# A minibinder against a fungal Myb-like domain protein

The target is a Myb-like domain-containing protein from Zoopagomycota, of which this sequence may be a single domain.

Target: MRQQFSRRPEFPETQDMIDDEGTLNQEYFQPPKDALPSVERKWGDEEKQKLLEGIERYGIGHFREISESLLPNWSPNDLRMKSIRVMGRQNLQLYKDWRGDIAAVQREYERNKEIGLKLGTWKGGALVYDDDGLVLKAIEESNRQCPP

Starting binder, 89 residues in four helices: GSGGSSLFPNLTLRQAHHKIFELAEQFKKIQGLPEDALDEVVAIDVEGMSKKELYDDLAEIGFKLAERYNIPKEDIRRLLALFDEIIFN

The two are predicted to dock like this:
């Protein structure tokens, strides 16, 4: 019964939504002219600085403490997601309990970005793992040369 | 012979997620959404997920974005149709 769940050649509208280079056709996705998105909360530079202070004070993985102490309007999971972008790494497991100042965070971000750009695995401002283990291997080699 | 071409043939789930993020970034720019609108998409860890689980997570995120930012639901449905083809091709 695979025909119902996996084959999609009968979606000609989807072929019209994207060009041969992978670019979305804006005609299919533009909002109404006088409609603007609304935003409930804002994450800005002030919030980022408080997260950086929290990482230095409490460490990666201590997001409940950071939330309660510095960013009470943001849940621990919110802060975990923001830390992915701040550190430049989707999986923060190897940073568990890591503490660093702003300069150390920036060095980690740049290290992760360099690996991701070299391997084609830099997605949305974060280094992500690949199917072949090449990203993890590069992280381990980089850590041997310069521990985080 | 010359059968129809799939837009995204033979992607692994990680490759699908990467392509989906690329399209979501374009969508974010088109809709004028803030820089952090796609944090939940970036945070999806596909390790151990089924194709259905990835699609369901993306649909949930998409309709949350529609509610949060007043995005027309039709735009989300169109985007999800592309994601469906990417994931289930």
């Amino acid at each position: 019964m695979r025909q119902q769940f996996s084959r999609r050649p009968e979606f000609p509208e989807t072929q019209d939504m994207i060009d041969d280079e992978g670019t979305l056709n804006q005609e299919y996705f533009q909002p109404p002219k006088d409609a603007l998105p609304s935003v409930e909360r804002k994450w800005g530079d002030e919030e980022k600085q408080k997260l950086l202070e929290g990482i230095e004070r409490y460490g990666i993985g201590h997001f409940r403490e950071i939330s309660e102490s510095l960013l009470p309007n943001w849940s621990p999971n919110d802060l975990r997601m923001k830390s992915i972008r701040v550190m430049g790494r989707q999986n923060l497991q190897l940073y568990k309990d890591w503490r660093g100042d702003i300069a150390a965070v920036q060095r980690e971000y740049e290290r992760n970005k360099e690996i991701g750009l070299k391997l084609g695995t830099w997605k949305g401002g974060a280094l992500v793992y690949d199917d072949d283990g090449l990203v993890l291997k590069a992280i381990e080699e980089s850590n041997r040369q310069c521990p985080p | 012979g010359s059968g129809g071409s799939s837009l995204f043939p033979n992607l692994t789930l990680r490759q699908a997620h990467h392509k989906i993020f690329e399209l979501a970034e374009q969508f974010k720019k088109i809709q004028g959404l803030p820089e952090d609108a796609l944090d939940e998409v970036v945070a999806i860890d596909v390790e151990g997920m089924s194709k259905k689980e990835l699609y369901d997570d993306l649909a949930e995120i998409g309709f949350k974005l529609a509610e949060r930012y007043n995005i027309p639901k039709e735009d989300i449905r169109r985007l999800l149709a592309l994601f469906d083809e990417i994931i289930f091709n």

The site comprised an N-terminal stretch of the target around L24 and F29, a helix carrying M81, K82 and R85, and a C-terminal loop from K123 to D131. All structures and outcomes here were computed, with predicted scores standing in for measured affinities. Each variant was built on the incumbent, the best design so far, and compared with it.

## Helices 2 to 4 and the adjoining loop

D36->N + L79->P underperformed in silico. The binder's loop aspartate had formed a salt bridge with target K82, which neutral asparagine only grazed. Proline still met target F29 but may have distorted helix 4, so either mutation could have been responsible.

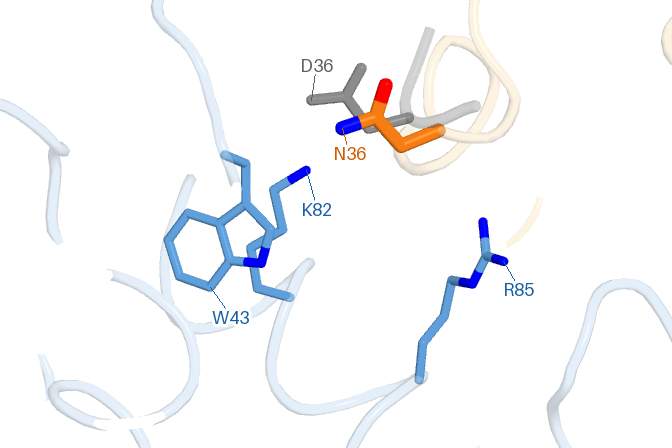
D36->N beside target W43, K82 and R85, with the old side chain gray, the new one orange and target residues blue. Dashes in these pictures mark polar contacts in a single prediction; the text counts only contacts that most of the models share.

Y69->I + L82->M left the ranking essentially unchanged. Isoleucine in helix 3 loosened the contact with target S38, while methionine in helix 4 kept target M17 and exchanged T14 for L24 and F29. The pair was not retained.

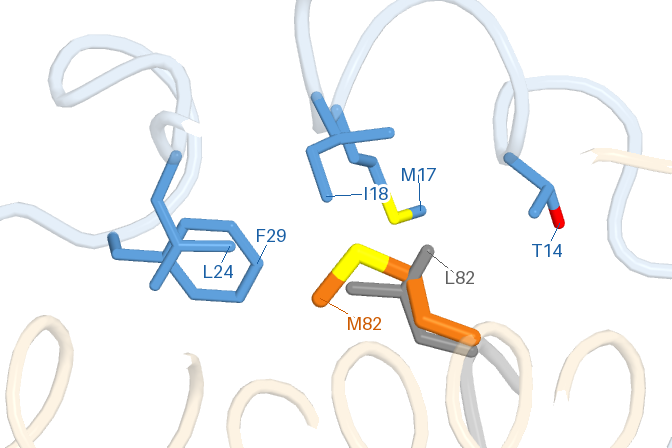
L82->M with target T14, M17, I18, L24 and F29.

D39->L was predicted to strengthen binding and became the incumbent. This helix 2 aspartate had formed salt bridges with target K82 and R85; leucine lay against both and also reached M81. Lysine and arginine have long hydrocarbon stems, and covering these along with the methionine was probably worth more than solvent-exposed ion pairs.

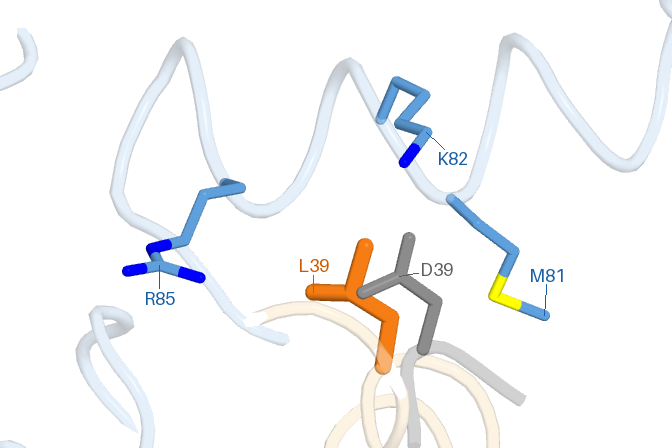
D39->L with target M81, K82 and R85.

## Helix 1 and the target's C-terminal loop

H18->D + F27->L ranked higher, and both mutations were carried forward. Histidine had touched target K123 and hydrogen-bonded to the Y129 backbone, whereas aspartate only brushed K123 in this model. Leucine preserved the contact with target F29, and nearby binder I30 gained target Q30. An acid near lysine and a smaller hydrophobe were both plausible benefits, but neither was isolated.

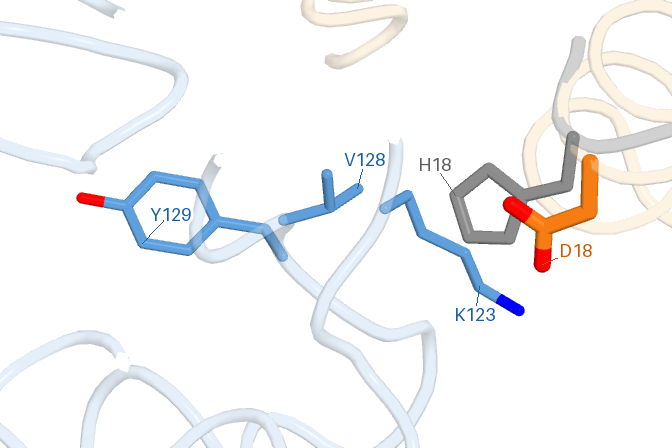
H18->D with target K123, V128 and Y129.

R14->Q was predicted to weaken binding. The helix 1 arginine had extended along target Y129, D130 and D131, forming a salt bridge with the last. Glutamine touched only D131, suggesting that this acidic loop favored both length and positive charge.

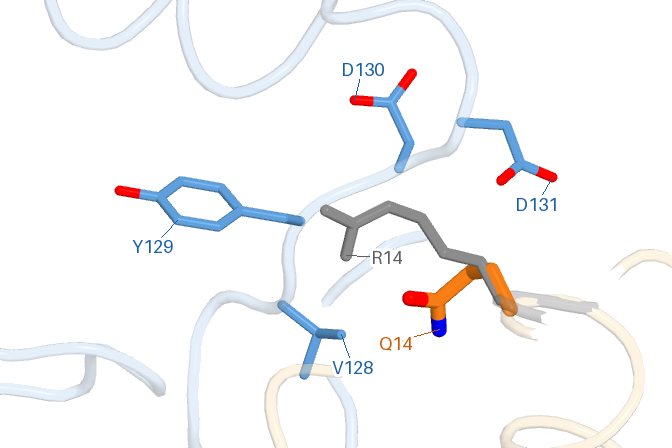
R14->Q with target V128, Y129, D130 and D131.

R14->N + E74->D + L82->V was inferior by the score. Asparagine hydrogen-bonded to target D131 but gave up the salt bridge, Y129 and D130. In helix 4, the shorter aspartate nearly lost target F11, while valine kept T14, M17 and I18. The loss of arginine fitted the previous result, although the other mutations may have contributed.

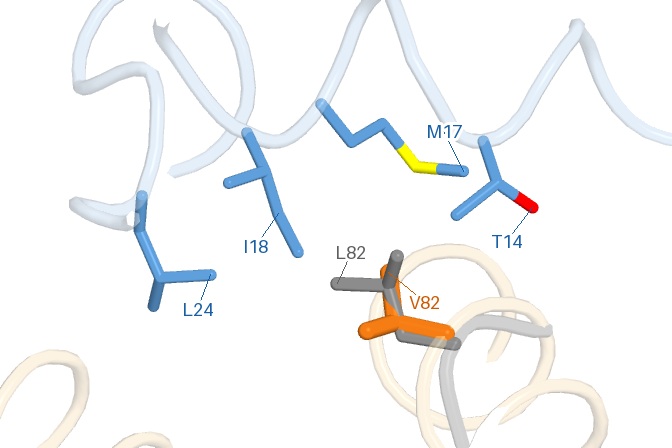
L82->V with target T14, M17, I18 and L24.

## Helix 4, helix 2 and the periphery

G4->S + E22->D + D75->F made no appreciable difference to the score. Binder positions 4 and 22 had no persistent target partner before or after. Phenylalanine broadened the helix 4 contact from target F29 to Y28 and Q30 as well, but binder E74, R77 and R78 lost target F11.

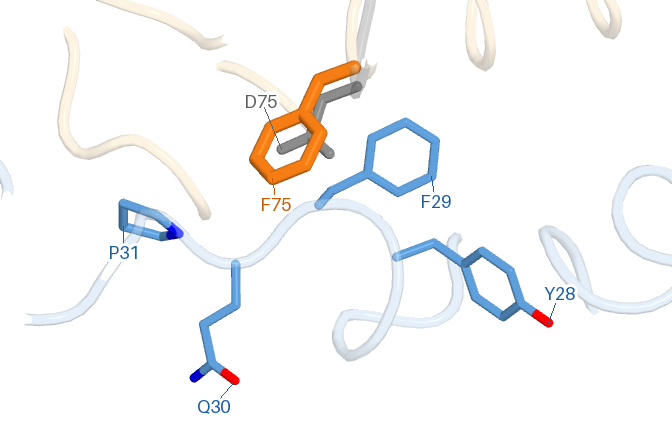
D75->F with target Y28, F29, Q30 and P31.

L7->F + F88->W likewise ranked level with the incumbent. In the binder's N-terminal loop, leucine had skimmed target I18 and D20, and phenylalanine settled against Q15. Position 88 stayed out of the interface, so the added aromatic bulk found little to cover.

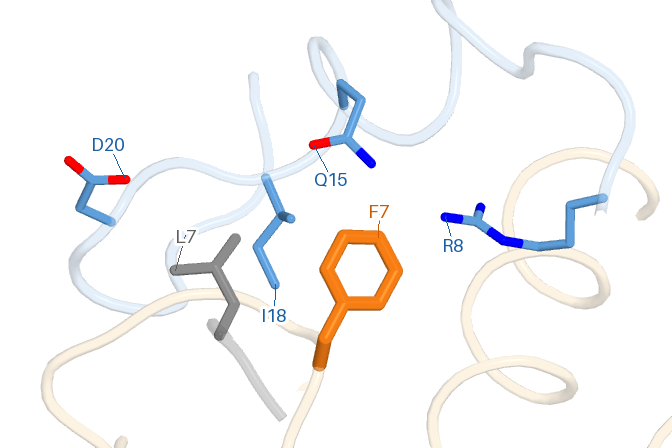
L7->F with target R8, Q15, I18 and D20.

E40->D + R77->E was predicted to impair binding severely. Aspartate in helix 2 still touched target M81, but neighboring binder L39 lost target R85. In helix 4, glutamate abandoned the arginine's contact with target F11. A shortened side chain or a charge reversal near the target's acidic N-terminal stretch could have been costly, though the contacts hardly explained so large a drop.

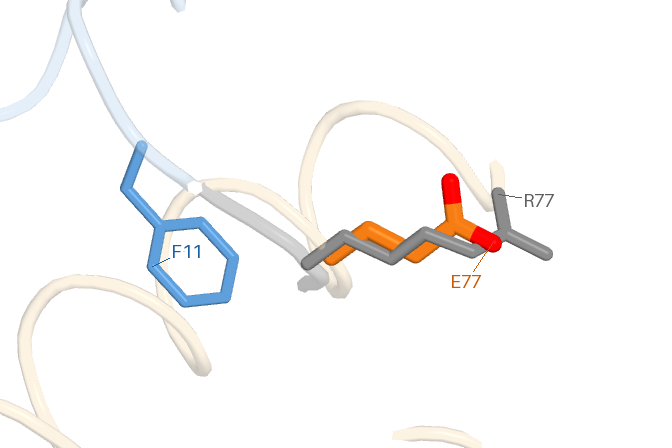
R77->E with target F11.

With V42->N + Y69->S, the ranking fell sharply. Asparagine kept the helix 2 backbone hydrogen bond to target Q90 and added one to the K123 backbone. Serine, like tyrosine, only grazed target S38, and adjacent binder R68 lost its packing with target E40. Removing two hydrophobic side chains may have loosened the binder's own fold.

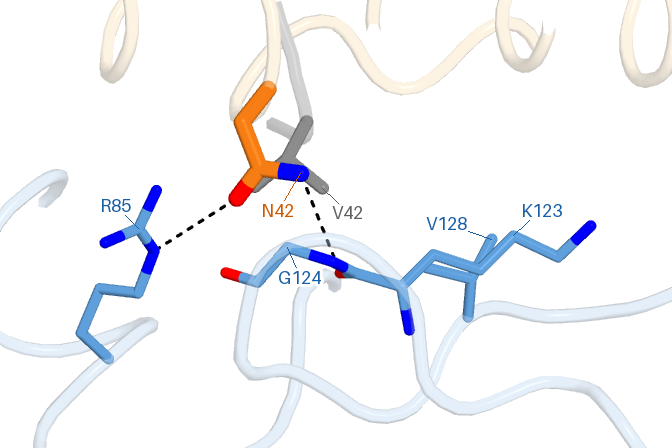
V42->N with target R85, K123, G124 and V128.

D75->F alone scored on a par with the incumbent. The ring again spread over target Y28, F29 and Q30, and binder E74, R77 and R78 again released target F11. The gain and loss apparently cancelled.

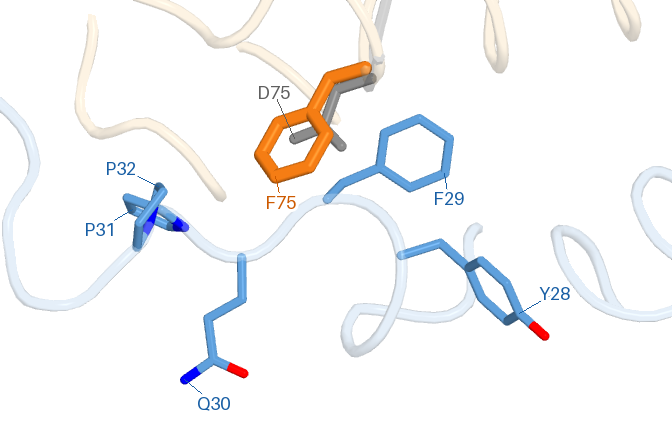
D75->F with target Y28, F29, Q30, P31 and P32.

A59->L + R77->L + A81->R had no clear effect on predicted binding. Position 59, in helix 3, remained away from the target, and L77 lost target F11. In helix 4, R81 traded alanine's contact with target P9 for a salt bridge to E13, while binder D84 lost its bridge to target R8. The F11 contact thus seemed dispensable, making its loss a weak explanation for the earlier drop with E77.

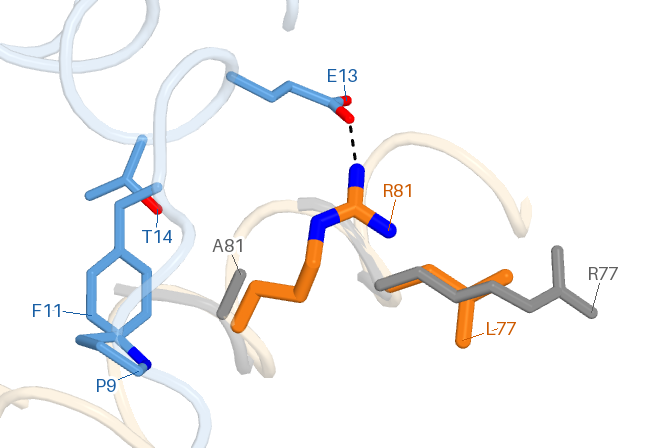
A81->R + R77->L with target P9, F11, E13 and T14.

A43->D underperformed by a wide margin in silico. The helix 2 alanine had rested on target M81; aspartate kept that contact, reached I84 and formed a salt bridge with R80. Stripping water from a carboxylate between methionine and isoleucine probably cost more than the ion pair returned.

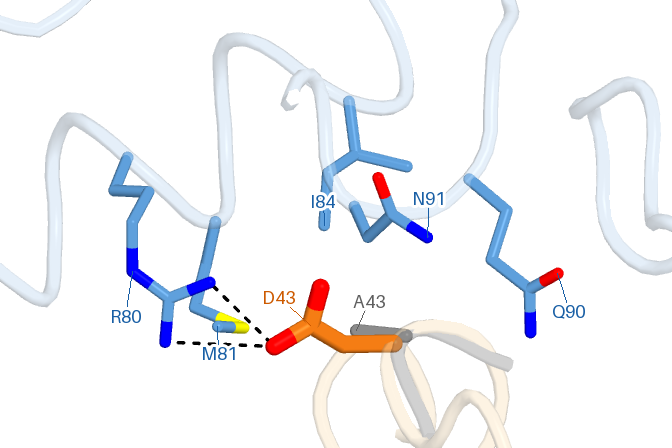
A43->D with target R80, M81, I84, Q90 and N91.

G4->S by itself ranked about the same as the incumbent. Neither residue made lasting contact with the target, as expected of a flexible N-terminal tail.

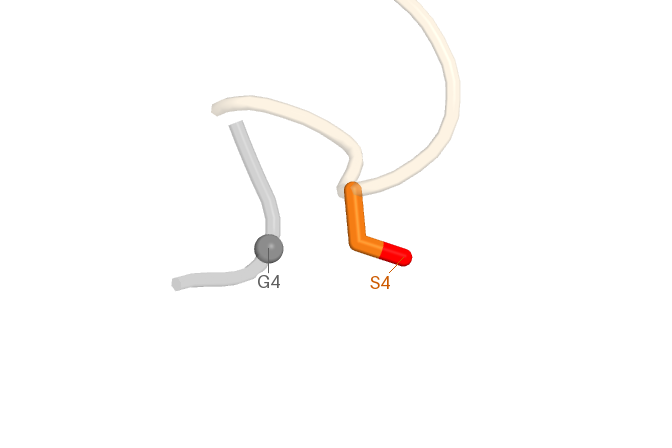
G4->S, with the old binder laid onto the new pose and no target residue close enough to be drawn.

## The face around target I18, L24 and F29

D75->F + L82->K + I86->V was superior by the score, and all three helix 4 mutations entered the incumbent. F75 made its familiar exchange, gaining target Y28 and Q30 as F11 was released. Binder K82 kept only target I18, dropping T14 and M17, and position 86 remained outside the interface. Since F75 alone had been neutral, the gain presumably required at least one of the other mutations. Lysine may have complemented the acidic surroundings of target D19 and D20, but no salt bridge appeared.

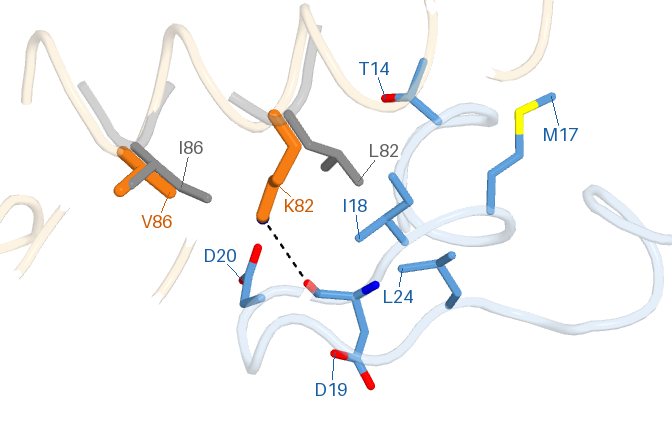
L82->K + I86->V with target T14, M17, I18, D19, D20 and L24.

Q31->F + R68->S + L79->F ranked lower. Phenylalanine in helix 1 kept target P31 but lost glutamine's hydrogen bond to the F29 backbone. Serine in helix 3 surrendered a salt bridge with target E40 and a backbone hydrogen bond to S38. F79 left the target L24 and F29 surface that leucine had covered and only brushed M17. Any of these losses could have mattered.

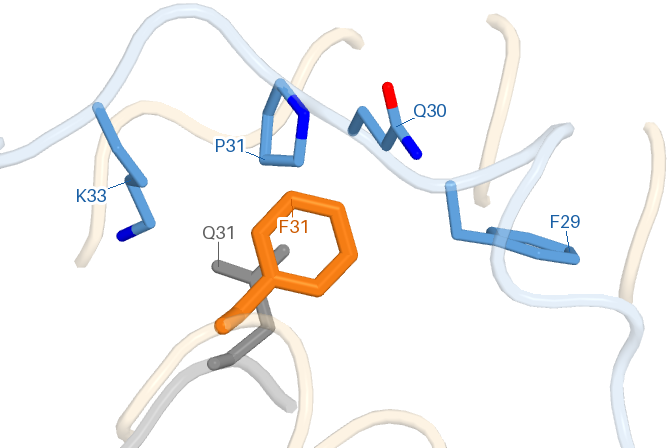
Q31->F with target F29, Q30, P31 and K33.

Q26->E was predicted to impair binding. The helix 1 glutamine had hydrogen-bonded to the backbone of target G22 and L24. Glutamate kept the L24 bond and the contacts with T23 and L24 but lost G22. The shapes are nearly identical, so the likely causes were the missing amide donor and an added negative charge near an acidic loop.

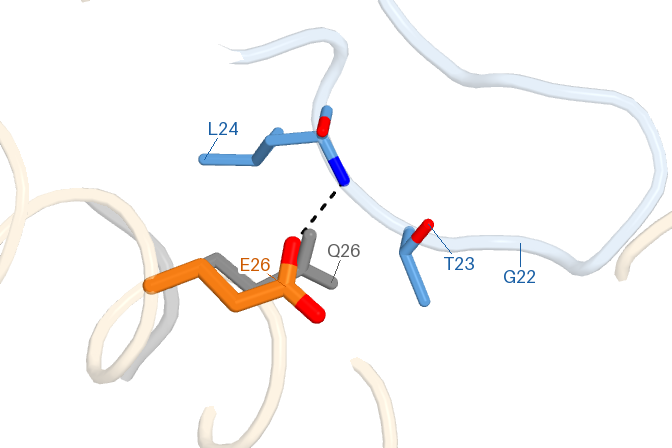
Q26->E with target G22, T23 and L24.

## The assembled interface

The best design carried H18->D + F27->L + D39->L + D75->F + L82->K + I86->V. It ranked far above the start, with a confidently predicted interface in which binder D18 formed a salt bridge with target K123.

Final binder: GSGGSSLFPNLTLRQAHDKIFELAEQLKKIQGLPEDALLEVVAIDVEGMSKKELYDDLAEIGFKLAERYNIPKEFIRRLLAKFDEVIFN

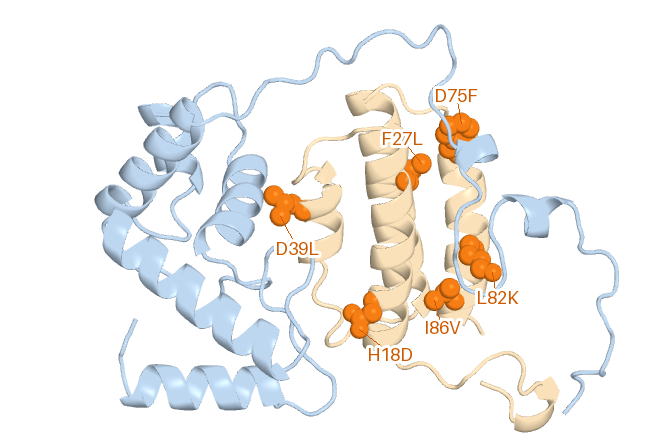
The final complex, with the target pale blue, the binder pale orange and side chains that differ from the start as orange spheres.

## What the target wants

The predictions favored nonpolar cover for the target's M81 helix, with leucine at binder position 39 and a small alanine at 43. Around target L24 and F29, the best model placed hydrophobic side chains at binder positions 23, 27, 30, 75 and 79, although enlarging 75 alone brought no gain.

Among polar contacts, the predictions most clearly favored binder R14 against target D131 and the amide of binder Q26 against the target backbone. Binder D18, Q31, D36, R68 and K82 were supported only by combined mutations, while the backbone of binder positions 42 and 44 held target Q90.

The predictions argued against acids at binder positions 26 and 43 and short neutral residues at 14. Less certainly, they disfavored proline or phenylalanine at 79, an acid at 77, a shorter acid at 40 and small polar residues at 42 and 69. A new salt bridge counted for little when its charge appeared to intrude on a nonpolar patch.